Mutational analysis of an antibody Fv designed against the PH domain of human FAN

The starting design is an antibody Fv that sits across the strands and adjoining loops of the BEACH-type PH domain of human protein FAN.

Target sequence: NISEKLHMECKAEMVTPLVTNPGHVCITDTNLYFQPLNGYPKPVVQITLQDVRRIYKRRHGLMPLGLEVFCTEDDLCSDIYLKFYEPQDRDDLYFYIA

Starting Fv: VH: QVQLQESGPGLVKPSETLSLTCTVSGFKDDNYDLHWVRQAPGKGLEWLGVIFDDGYTEYNTPFTSRLTISVDTSKNQFSLKLSSVTAADTAVYYCARTDFSTLEHWGQGTLVTVSS VL: EIVLTQSPDFQSVTPKEKVTITCRASQSVIIFLHWYQQKPDQSPKLLIKHASTLLSGIPSRFSGSGSGTDFTLTINSLEAEDAATYYCQQNVGYPYTFGQGTKLEIK

Predicted structure:
């Protein structure tokens, strides 16, 4: 019986060109999940960690709060930009994935 | 420690409006959400809806026409109003709150009986 | 709406035995399935979140497993205080839903 093991969870915002949606992040040994509070664009945004091509720490509004995750170039995985409320949450996620 | 306390009348007549208040204390600064869950005697748990501190709400589908959840952030008070009640609305009503995304904090519940 | 179906509805169990309760979702809830314990005249208490993460203060005899649509709560070596009703709950999306409950009694 194989279960995903939760490594951390935190609050964050998913940033798109048009909107910024607050929600919950959780990361397991196999996936990164984001659940927007209002369900947009979908109830769960999922990135399989094996599909992550590149990950960058970013400044957001001059603060070290951004994390940009790039997936493989196939159509099954979408890039995501997360803005965290606490720099430590961003850094912890970065080091876990990197 | 987050603490939640439901209050309101325990008896409501059919066709009238059930009205409850949940008072929250000992909470975190962010105050994101408050959920209402009910349980009819001898039955299971039924999620009614959620309100966030900015006023955004989601209601369970059968209740969208009868249920109003509201918040007064100056008093840390959340309210539930359920109109046009019947005996089927007799239940223990709980308020509950998430820590991150799961309902970790629950009030002790208050029984509301709908009876003529 | 995502329907959660628990099995069994009721079980009478001898102390020290292993108990398994299942929860099946009508569609995938991924890992967003949580387990609650409720004793008579008490509020529900969260035991396990995200299918398998045991909350602080919950005895290690409790465990959870599964993903997608099939989930299991296990109590290794049942204690008398574990007599309660157990509920699974999903929050993959709105509306949140609960299973119908599994009542455990001690023989």
């Amino acid at each position: 019986n194989i279960s995903e093991k939760l490594h951390m969870e935190c609050k964050a915002e998913m940033v798109t060109p048009l909107v910024t949606n607050p929600g919950h992040v959780c990361i397991t040994d196999t996936n990164l999940y984001f659940q927007p509070l209002n369900g947009y664009p979908k109830p769960v945004v999922q990135i399989t960690l094996q599909d992550v091509r590149r990950i960058y720490k970013r400044r957001h509004g001059l603060m070290p709060l951004g994390l940009e995750v790039f997936c493989t170039e196939d159509d099954l995985c979408s890039d995501i930009y997360l803005k965290f409320y606490e720099p430590q949450d961003r850094d912890d996620l970065y080091f876990y994935i990197a | 420690q987050v603490q939640l306390q439901e209050s309101g009348p325990g008896l409501v007549k059919p066709s009238e409006t059930l009205s409850l208040t949940c008072t929250v204390s000992g909470f975190k600064d962010d105050n994101y959400d408050l959920h209402w869950v009910r349980q009819a005697p001898g039955k299971g748990l039924e999620w009614l809806g959620v309100i966030f501190d900015d006023g955004y709400t989601e209601y369970n589908t059968p209740f969208t026409s009868r249920l109003t959840i509201s918040v007064d952030t100056s008093k840390n008070q959340f309210s539930l109003k359920l109109s046009s009640v019947t005996a089927a609305d007799t239940a223990v009503y709980y308020c509950a709150r998430t820590d991150f995304s799961t309902l970790e904090h629950w009030g002790q519940g208050t029984l509301v009986t709908v009876s003529s | 709406e995502i329907v959660l179906t628990q099995s069994p509805d009721f079980q009478s169990v001898t102390p020290k035995e292993k108990v398994t309760i299942t929860c099946r979702a009508s569609q995938s809830v991924i890992i967003f399935l949580h387990w609650y314990q409720q004793k008579p005249d008490q509020s529900p208490k969260l035991l396990i979140k995200h299918a398998s993460t045991l909350l602080s203060g919950i005895p290690s005899r409790f465990s959870g497993s599964g993903s997608g649509t099939d989930f299991t709560l296990t109590i290794n070596s049942l204690e008398a205080e574990d007599a309660a009703t157990y509920y699974c709950q999903q929050n993959v999306g709105y509306p949140y839903t609960f299973g119908q409950g599994t009542k455990l009694e001690i023989k």

All structures here are modelled, and every verdict on binding comes from a computed assessment of the interface, not from experiment. Numbering is sequential along each chain. Fv residues carry the prefix VH or VL, and unprefixed residues belong to the target.

In CDR-L1, VL I30, VL I31 and VL F32 gather around target Y33, reaching Q35, V44 and E4 between them. The backbone of VL N91 hydrogen-bonds to Q35, and VL S52 bonds to the E4 backbone. In CDR-H3, VH F100 lies against E9 and C10, and VH S101 against H24, while framework residue VL K49 forms a salt bridge with E9. In CDR-H2, VH F52 and VH Y56 meet loop residues L37 and N38, respectively. Each mutant is compared with its parent, the best design up to that point.

1. VH F100S, VH S101N and VL I30S together slightly underperform the parent in silico. VL S30 gives up V44 but hydrogen-bonds to Y33 and Q46. VH S100 loses the ring's contacts with E9 and C10, and VH N101 moves from H24 to Q35. The pose shifts and the E9 salt bridge breaks, so the new polar bonds may not repay the losses.

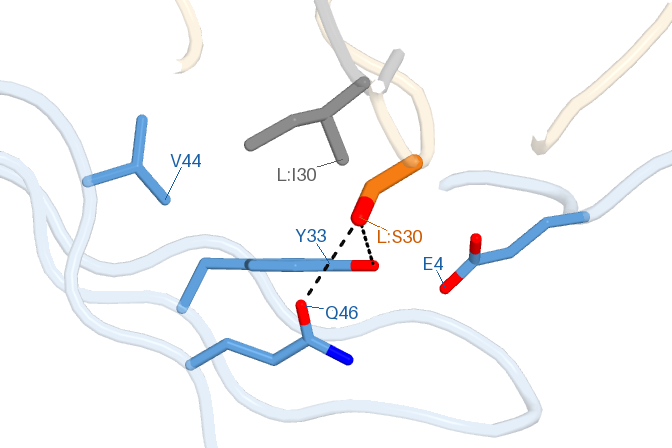
VL I30S is shown with target E4, Y33, V44 and Q46, with the old side chain gray, the new one orange and target residues blue. Dashes in these pictures mark polar contacts in a single prediction; the text goes by what most predictions agree on, which may be fewer bonds.

2. VL F32L underperforms the parent by a wide margin in silico. The phenylalanine rests against Y33, Q35 and V44, whereas the mutant cannot be placed reliably. Leucine is also hydrophobic, which suggests that the site needs the broad, flat surface of a ring.

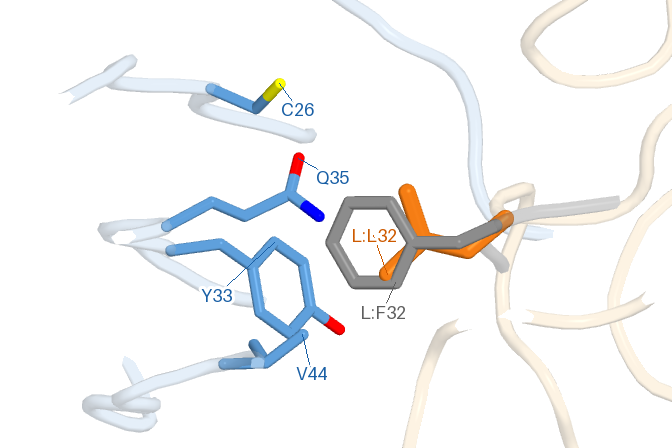
VL F32L is shown with target C26, Y33, Q35 and V44.

3. Combining VH Y56S, VL F32Y and VL V92I leaves computed performance about level. VL Y32 retains Q35 and V44, though not Y33, consistent with a ring being useful here. In CDR-L3, VL I92 gains firmer contact with V44 and a backbone hydrogen bond to Q35, while VH S56 releases N38. Gains and losses may cancel.

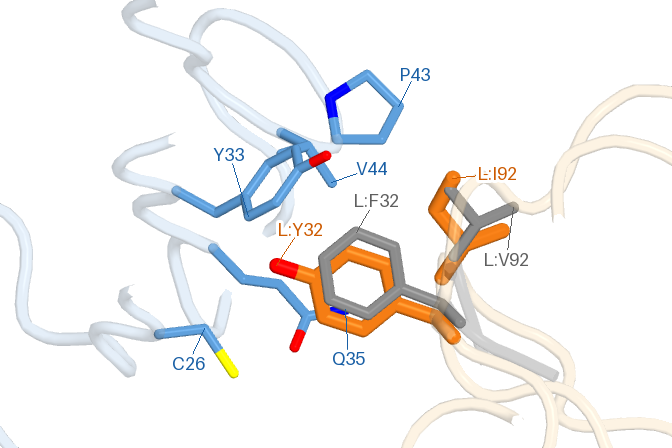
VL F32Y and VL V92I appear with target C26, Y33, Q35, P43 and V44.

4. VH Y56Q roughly matches the parent in silico. Glutamine only grazes N38, where tyrosine had rested, but VH F52 takes up contact with that residue and may compensate.

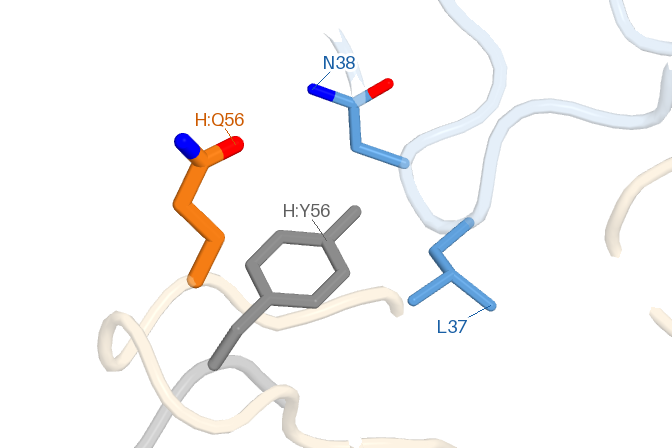
VH Y56Q is shown with target L37 and N38.

5. With VL F32K and VL H50F, the mutant greatly underperforms in silico and has no dependable pose. A flexible, charged side chain replaces the ring beside Y33, Q35 and V44, and phenylalanine replaces a CDR-L2 histidine that brushes L6 and E9. Given mutant 2, losing the VL F32 ring could suffice, although the two mutations are not separated.

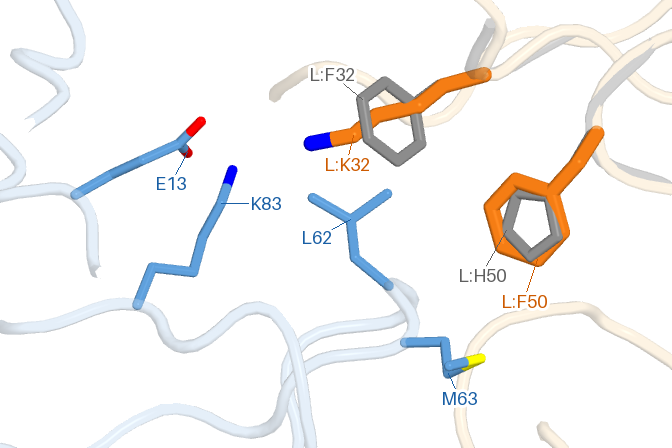
VL F32K and VL H50F are shown with target E13, L62, M63 and K83, with the parent overlaid on the new pose.

6. VH D99Y underperforms the parent in silico. This CDR-H3 aspartate lies just within reach of K11, and tyrosine finds no stable partner. The pose shifts, parting VH F100 from E9 and VL I30 from V44, possibly because the bulkier residue rearranges the loop.

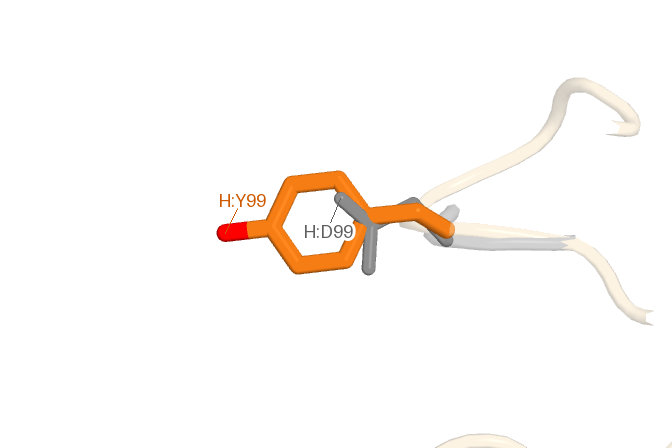
VH D99Y is shown with the parent overlaid on the new pose and no target residue near enough to draw.

7. VL V92F makes little difference in silico. Valine skims Q35, P43 and V44, and phenylalanine settles against the latter two. The site evidently has room, but the added contact brings no predicted benefit.

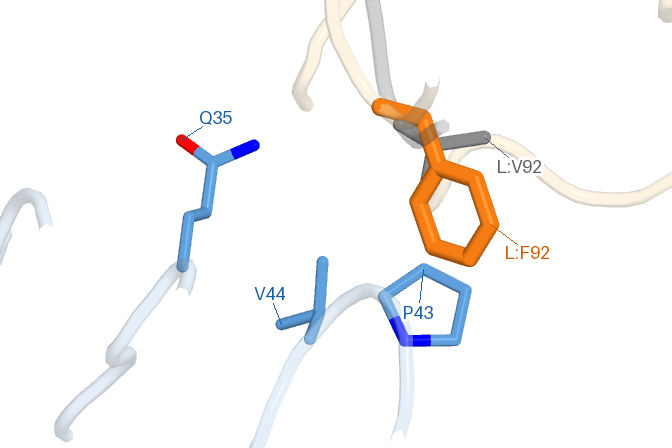
VL V92F appears with target Q35, P43 and V44.

8. The pair VH Y32D and VH F100H underperforms in silico. VH D32, in CDR-H1, hydrogen-bonds to N38 where tyrosine had no lasting contact, and VH H100 leaves E9 and C10 for L37. The Fv adopts a different pose, so these contacts belong to another, apparently less favorable arrangement.

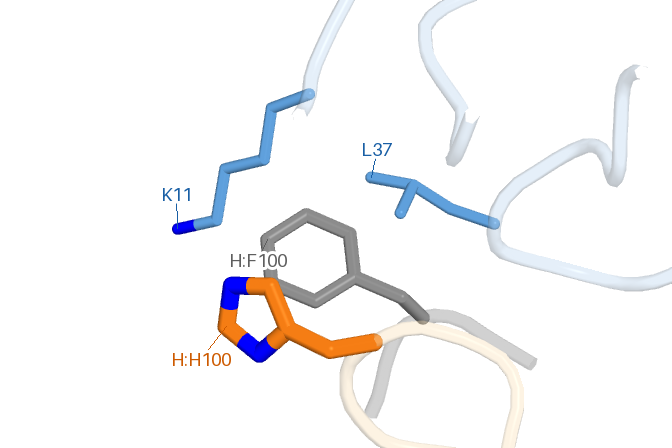
VH F100H is shown with target K11 and L37, with the parent overlaid on the new pose.

9. VH S101N alone performs on a par with the parent in silico. Asparagine stays against H24 and adds hydrogen bonds to H24 and Q35. Such bonds may do little more than repay the cost of stripping water from the amide.

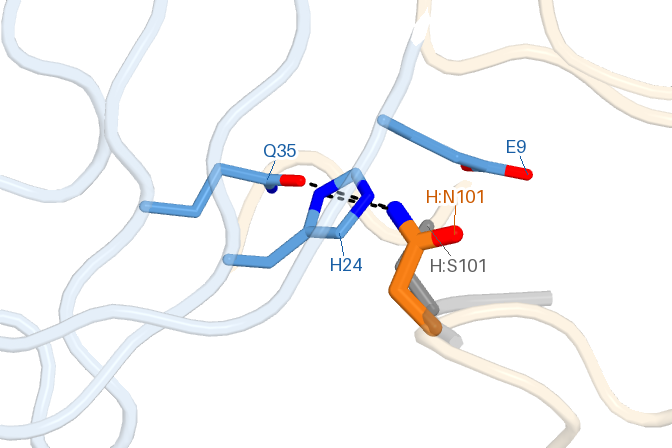
VH S101N is shown with target E9, H24 and Q35.

10. A mutant carrying VH Y56S, VH F100L and VH S101G underperforms in silico. VH L100 keeps E9 and C10, adds K11 and makes a backbone hydrogen bond to H24. However, VH S56 loses N38, and VH G101 scarcely reaches H24. Since VH Y56S is tolerated in mutant 3, a loop loosened by glycine is a plausible but unproven cause.

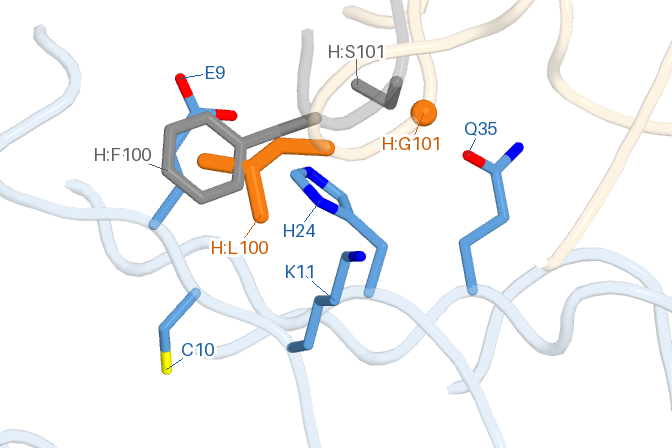
VH F100L and VH S101G appear with target E9, C10, K11, H24 and Q35.

11. VH F100L with VL S52N outperforms the parent in silico, and both mutations are carried forward. Leucine extends the contact along the strand from E9 and C10 to K11, perhaps because its branched shape suits the aliphatic stems of these side chains. In CDR-L2, VL N52 preserves the hydrogen bond to the E4 backbone. The visible change is at the leucine, but neither mutation is tested alone.

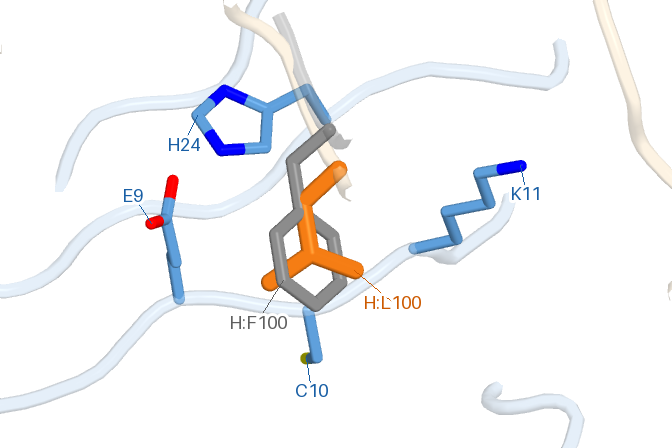
VH F100L is shown with target E9, C10, K11 and H24.

12. VL A51I slightly outperforms its parent in silico and is retained. Alanine at this CDR-L2 position has no consistent contact, and isoleucine only brushes S3. The benefit may be indirect, as VL I31 now meets C26 and the VL V92 backbone bonds to Q35.

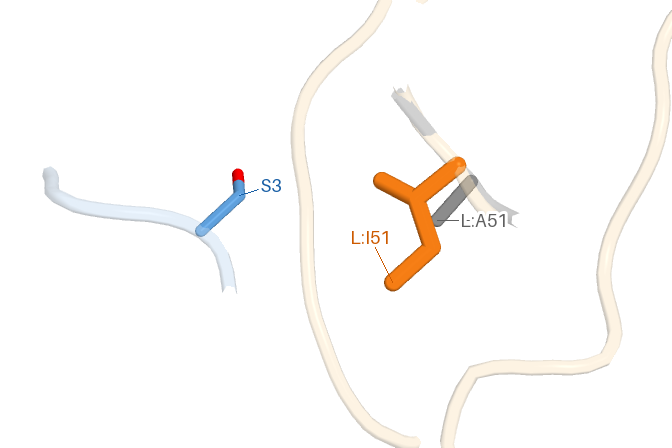
VL A51I is shown with target S3.

13. On this parent, VH S101N is again about neutral in silico. The serine now hydrogen-bonds to E9 and H24, and asparagine trades the E9 bond for one to Q35. The VL V92 backbone loses its own Q35 bond while VH Y56 gains one to the N38 backbone, suggesting a redistribution with no net gain. Serine stays.

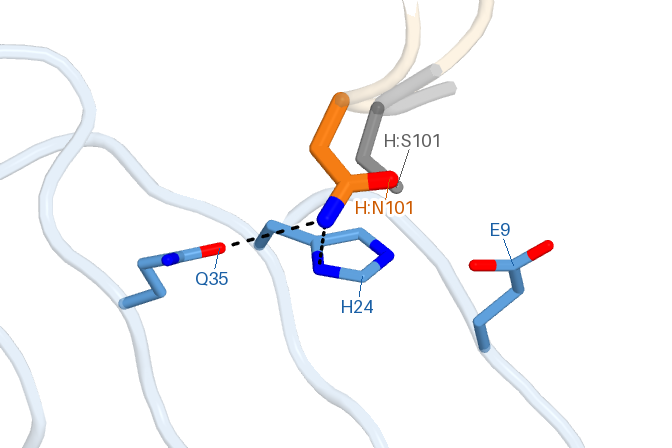
VH S101N appears with target E9, H24 and Q35.

14. Together, VH F52L, VL I30L and VL V92I narrowly outperform the parent in silico, and all three are kept. VH L52 maintains contact with L37. VL L30 holds Y33 but leaves V44, which VL I92 picks up while keeping the backbone bond to Q35. Elsewhere, VL I31 reaches T28 and VH Y56 bonds to the N38 backbone. A modest refitting of hydrophobic surfaces is plausible, with no single mutation identifiable as the cause.

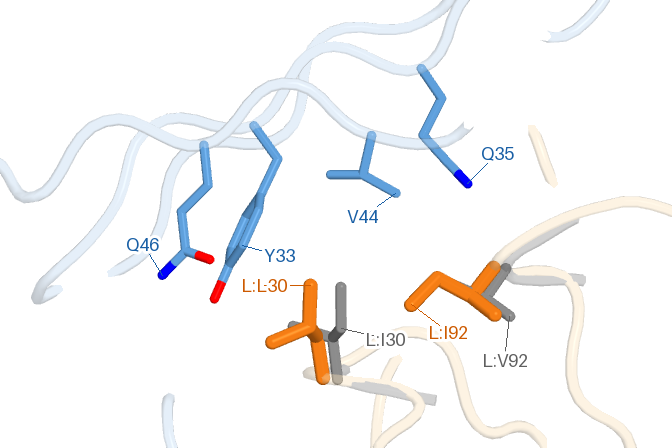
VL I30L and VL V92I are shown with target Y33, Q35, V44 and Q46.

15. VH N31D roughly ties with the parent in silico and is not adopted. In CDR-H1, a hydrogen bond to K11 becomes a salt bridge, while VH Y56 loses its bond to the N38 backbone. That loss, or the cost of desolvating the charges, may offset the attraction.

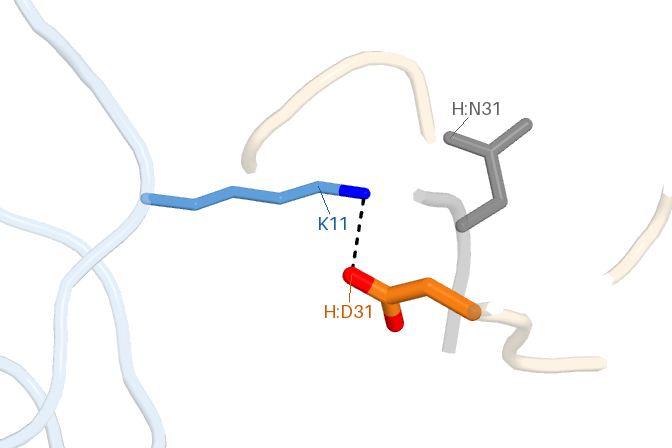
VH N31D is shown with target K11.

16. VL G93W underperforms the parent in silico. The CDR-L3 glycine lightly touches P43, whereas tryptophan lies against both K42 and P43. Although some other contacts form, the VL K49 salt bridge to E9 disappears, VL I31 leaves T28 and VL H50 leaves C26. The large ring seems to gain local contact at the expense of fit elsewhere in VL.

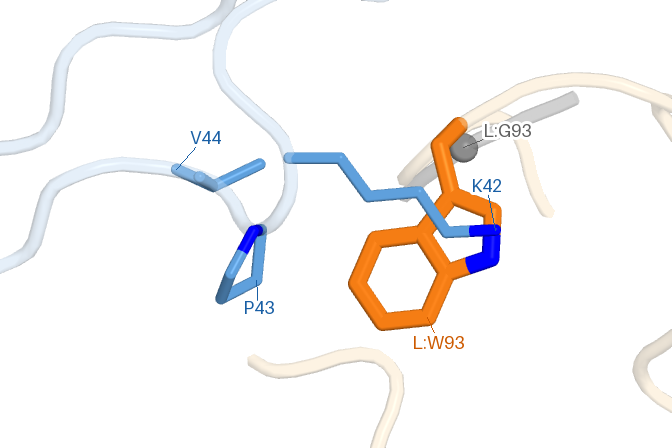
VL G93W appears with target K42, P43 and V44.

The best design overall is mutant 14, which carries VH F52L, VH F100L, VL I30L, VL A51I, VL S52N and VL V92I. It outperforms the starting Fv by a large margin in silico, and its interface is predicted with confidence.

Final Fv: VH: QVQLQESGPGLVKPSETLSLTCTVSGFKDDNYDLHWVRQAPGKGLEWLGVILDDGYTEYNTPFTSRLTISVDTSKNQFSLKLSSVTAADTAVYYCARTDLSTLEHWGQGTLVTVSS VL: EIVLTQSPDFQSVTPKEKVTITCRASQSVLIFLHWYQQKPDQSPKLLIKHINTLLSGIPSRFSGSGSGTDFTLTINSLEAEDAATYYCQQNIGYPYTFGQGTKLEIK

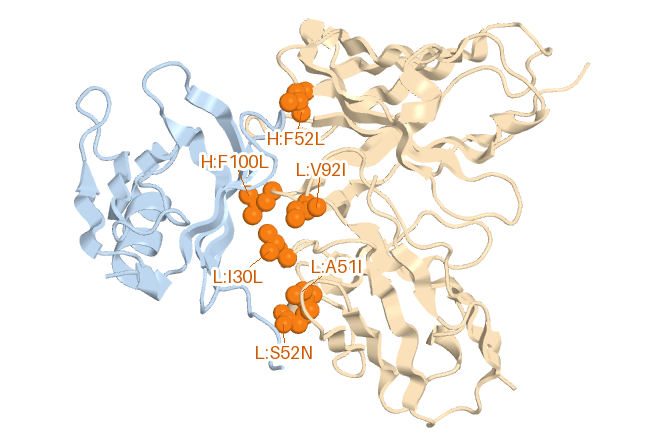
The final complex is shown with the target pale blue, the Fv pale orange and side chains that differ from the start as orange spheres.

Against this target, the predictions favor an aromatic ring at VL 32 over Y33, Q35 and V44, flanked by branched aliphatic side chains at VL 30, VL 31 and VL 92, with CDR-L3 backbone hydrogen bonds to Q35. Along the strand from E9 to K11, they favor leucine at VH 100, lysine at VL 49 to pair with E9, and serine or asparagine at VH 101 beside H24. Support for that leucine comes jointly with asparagine at VL 52, which bonds to the E4 backbone. Isoleucine at VL 51 helps slightly, either leucine or phenylalanine at VH 52 can cover L37, and VH 56 tolerates glutamine.

The predictions weigh most heavily against removing the VL 32 ring. They also disfavor bulky aromatics at VH 99 and VL 93, and the tested combinations that put a polar residue at VH 100 or glycine at VH 101. An extra hydrogen bond or salt bridge alone brings little computed gain, and the favored designs make modest changes of shape that preserve the pose.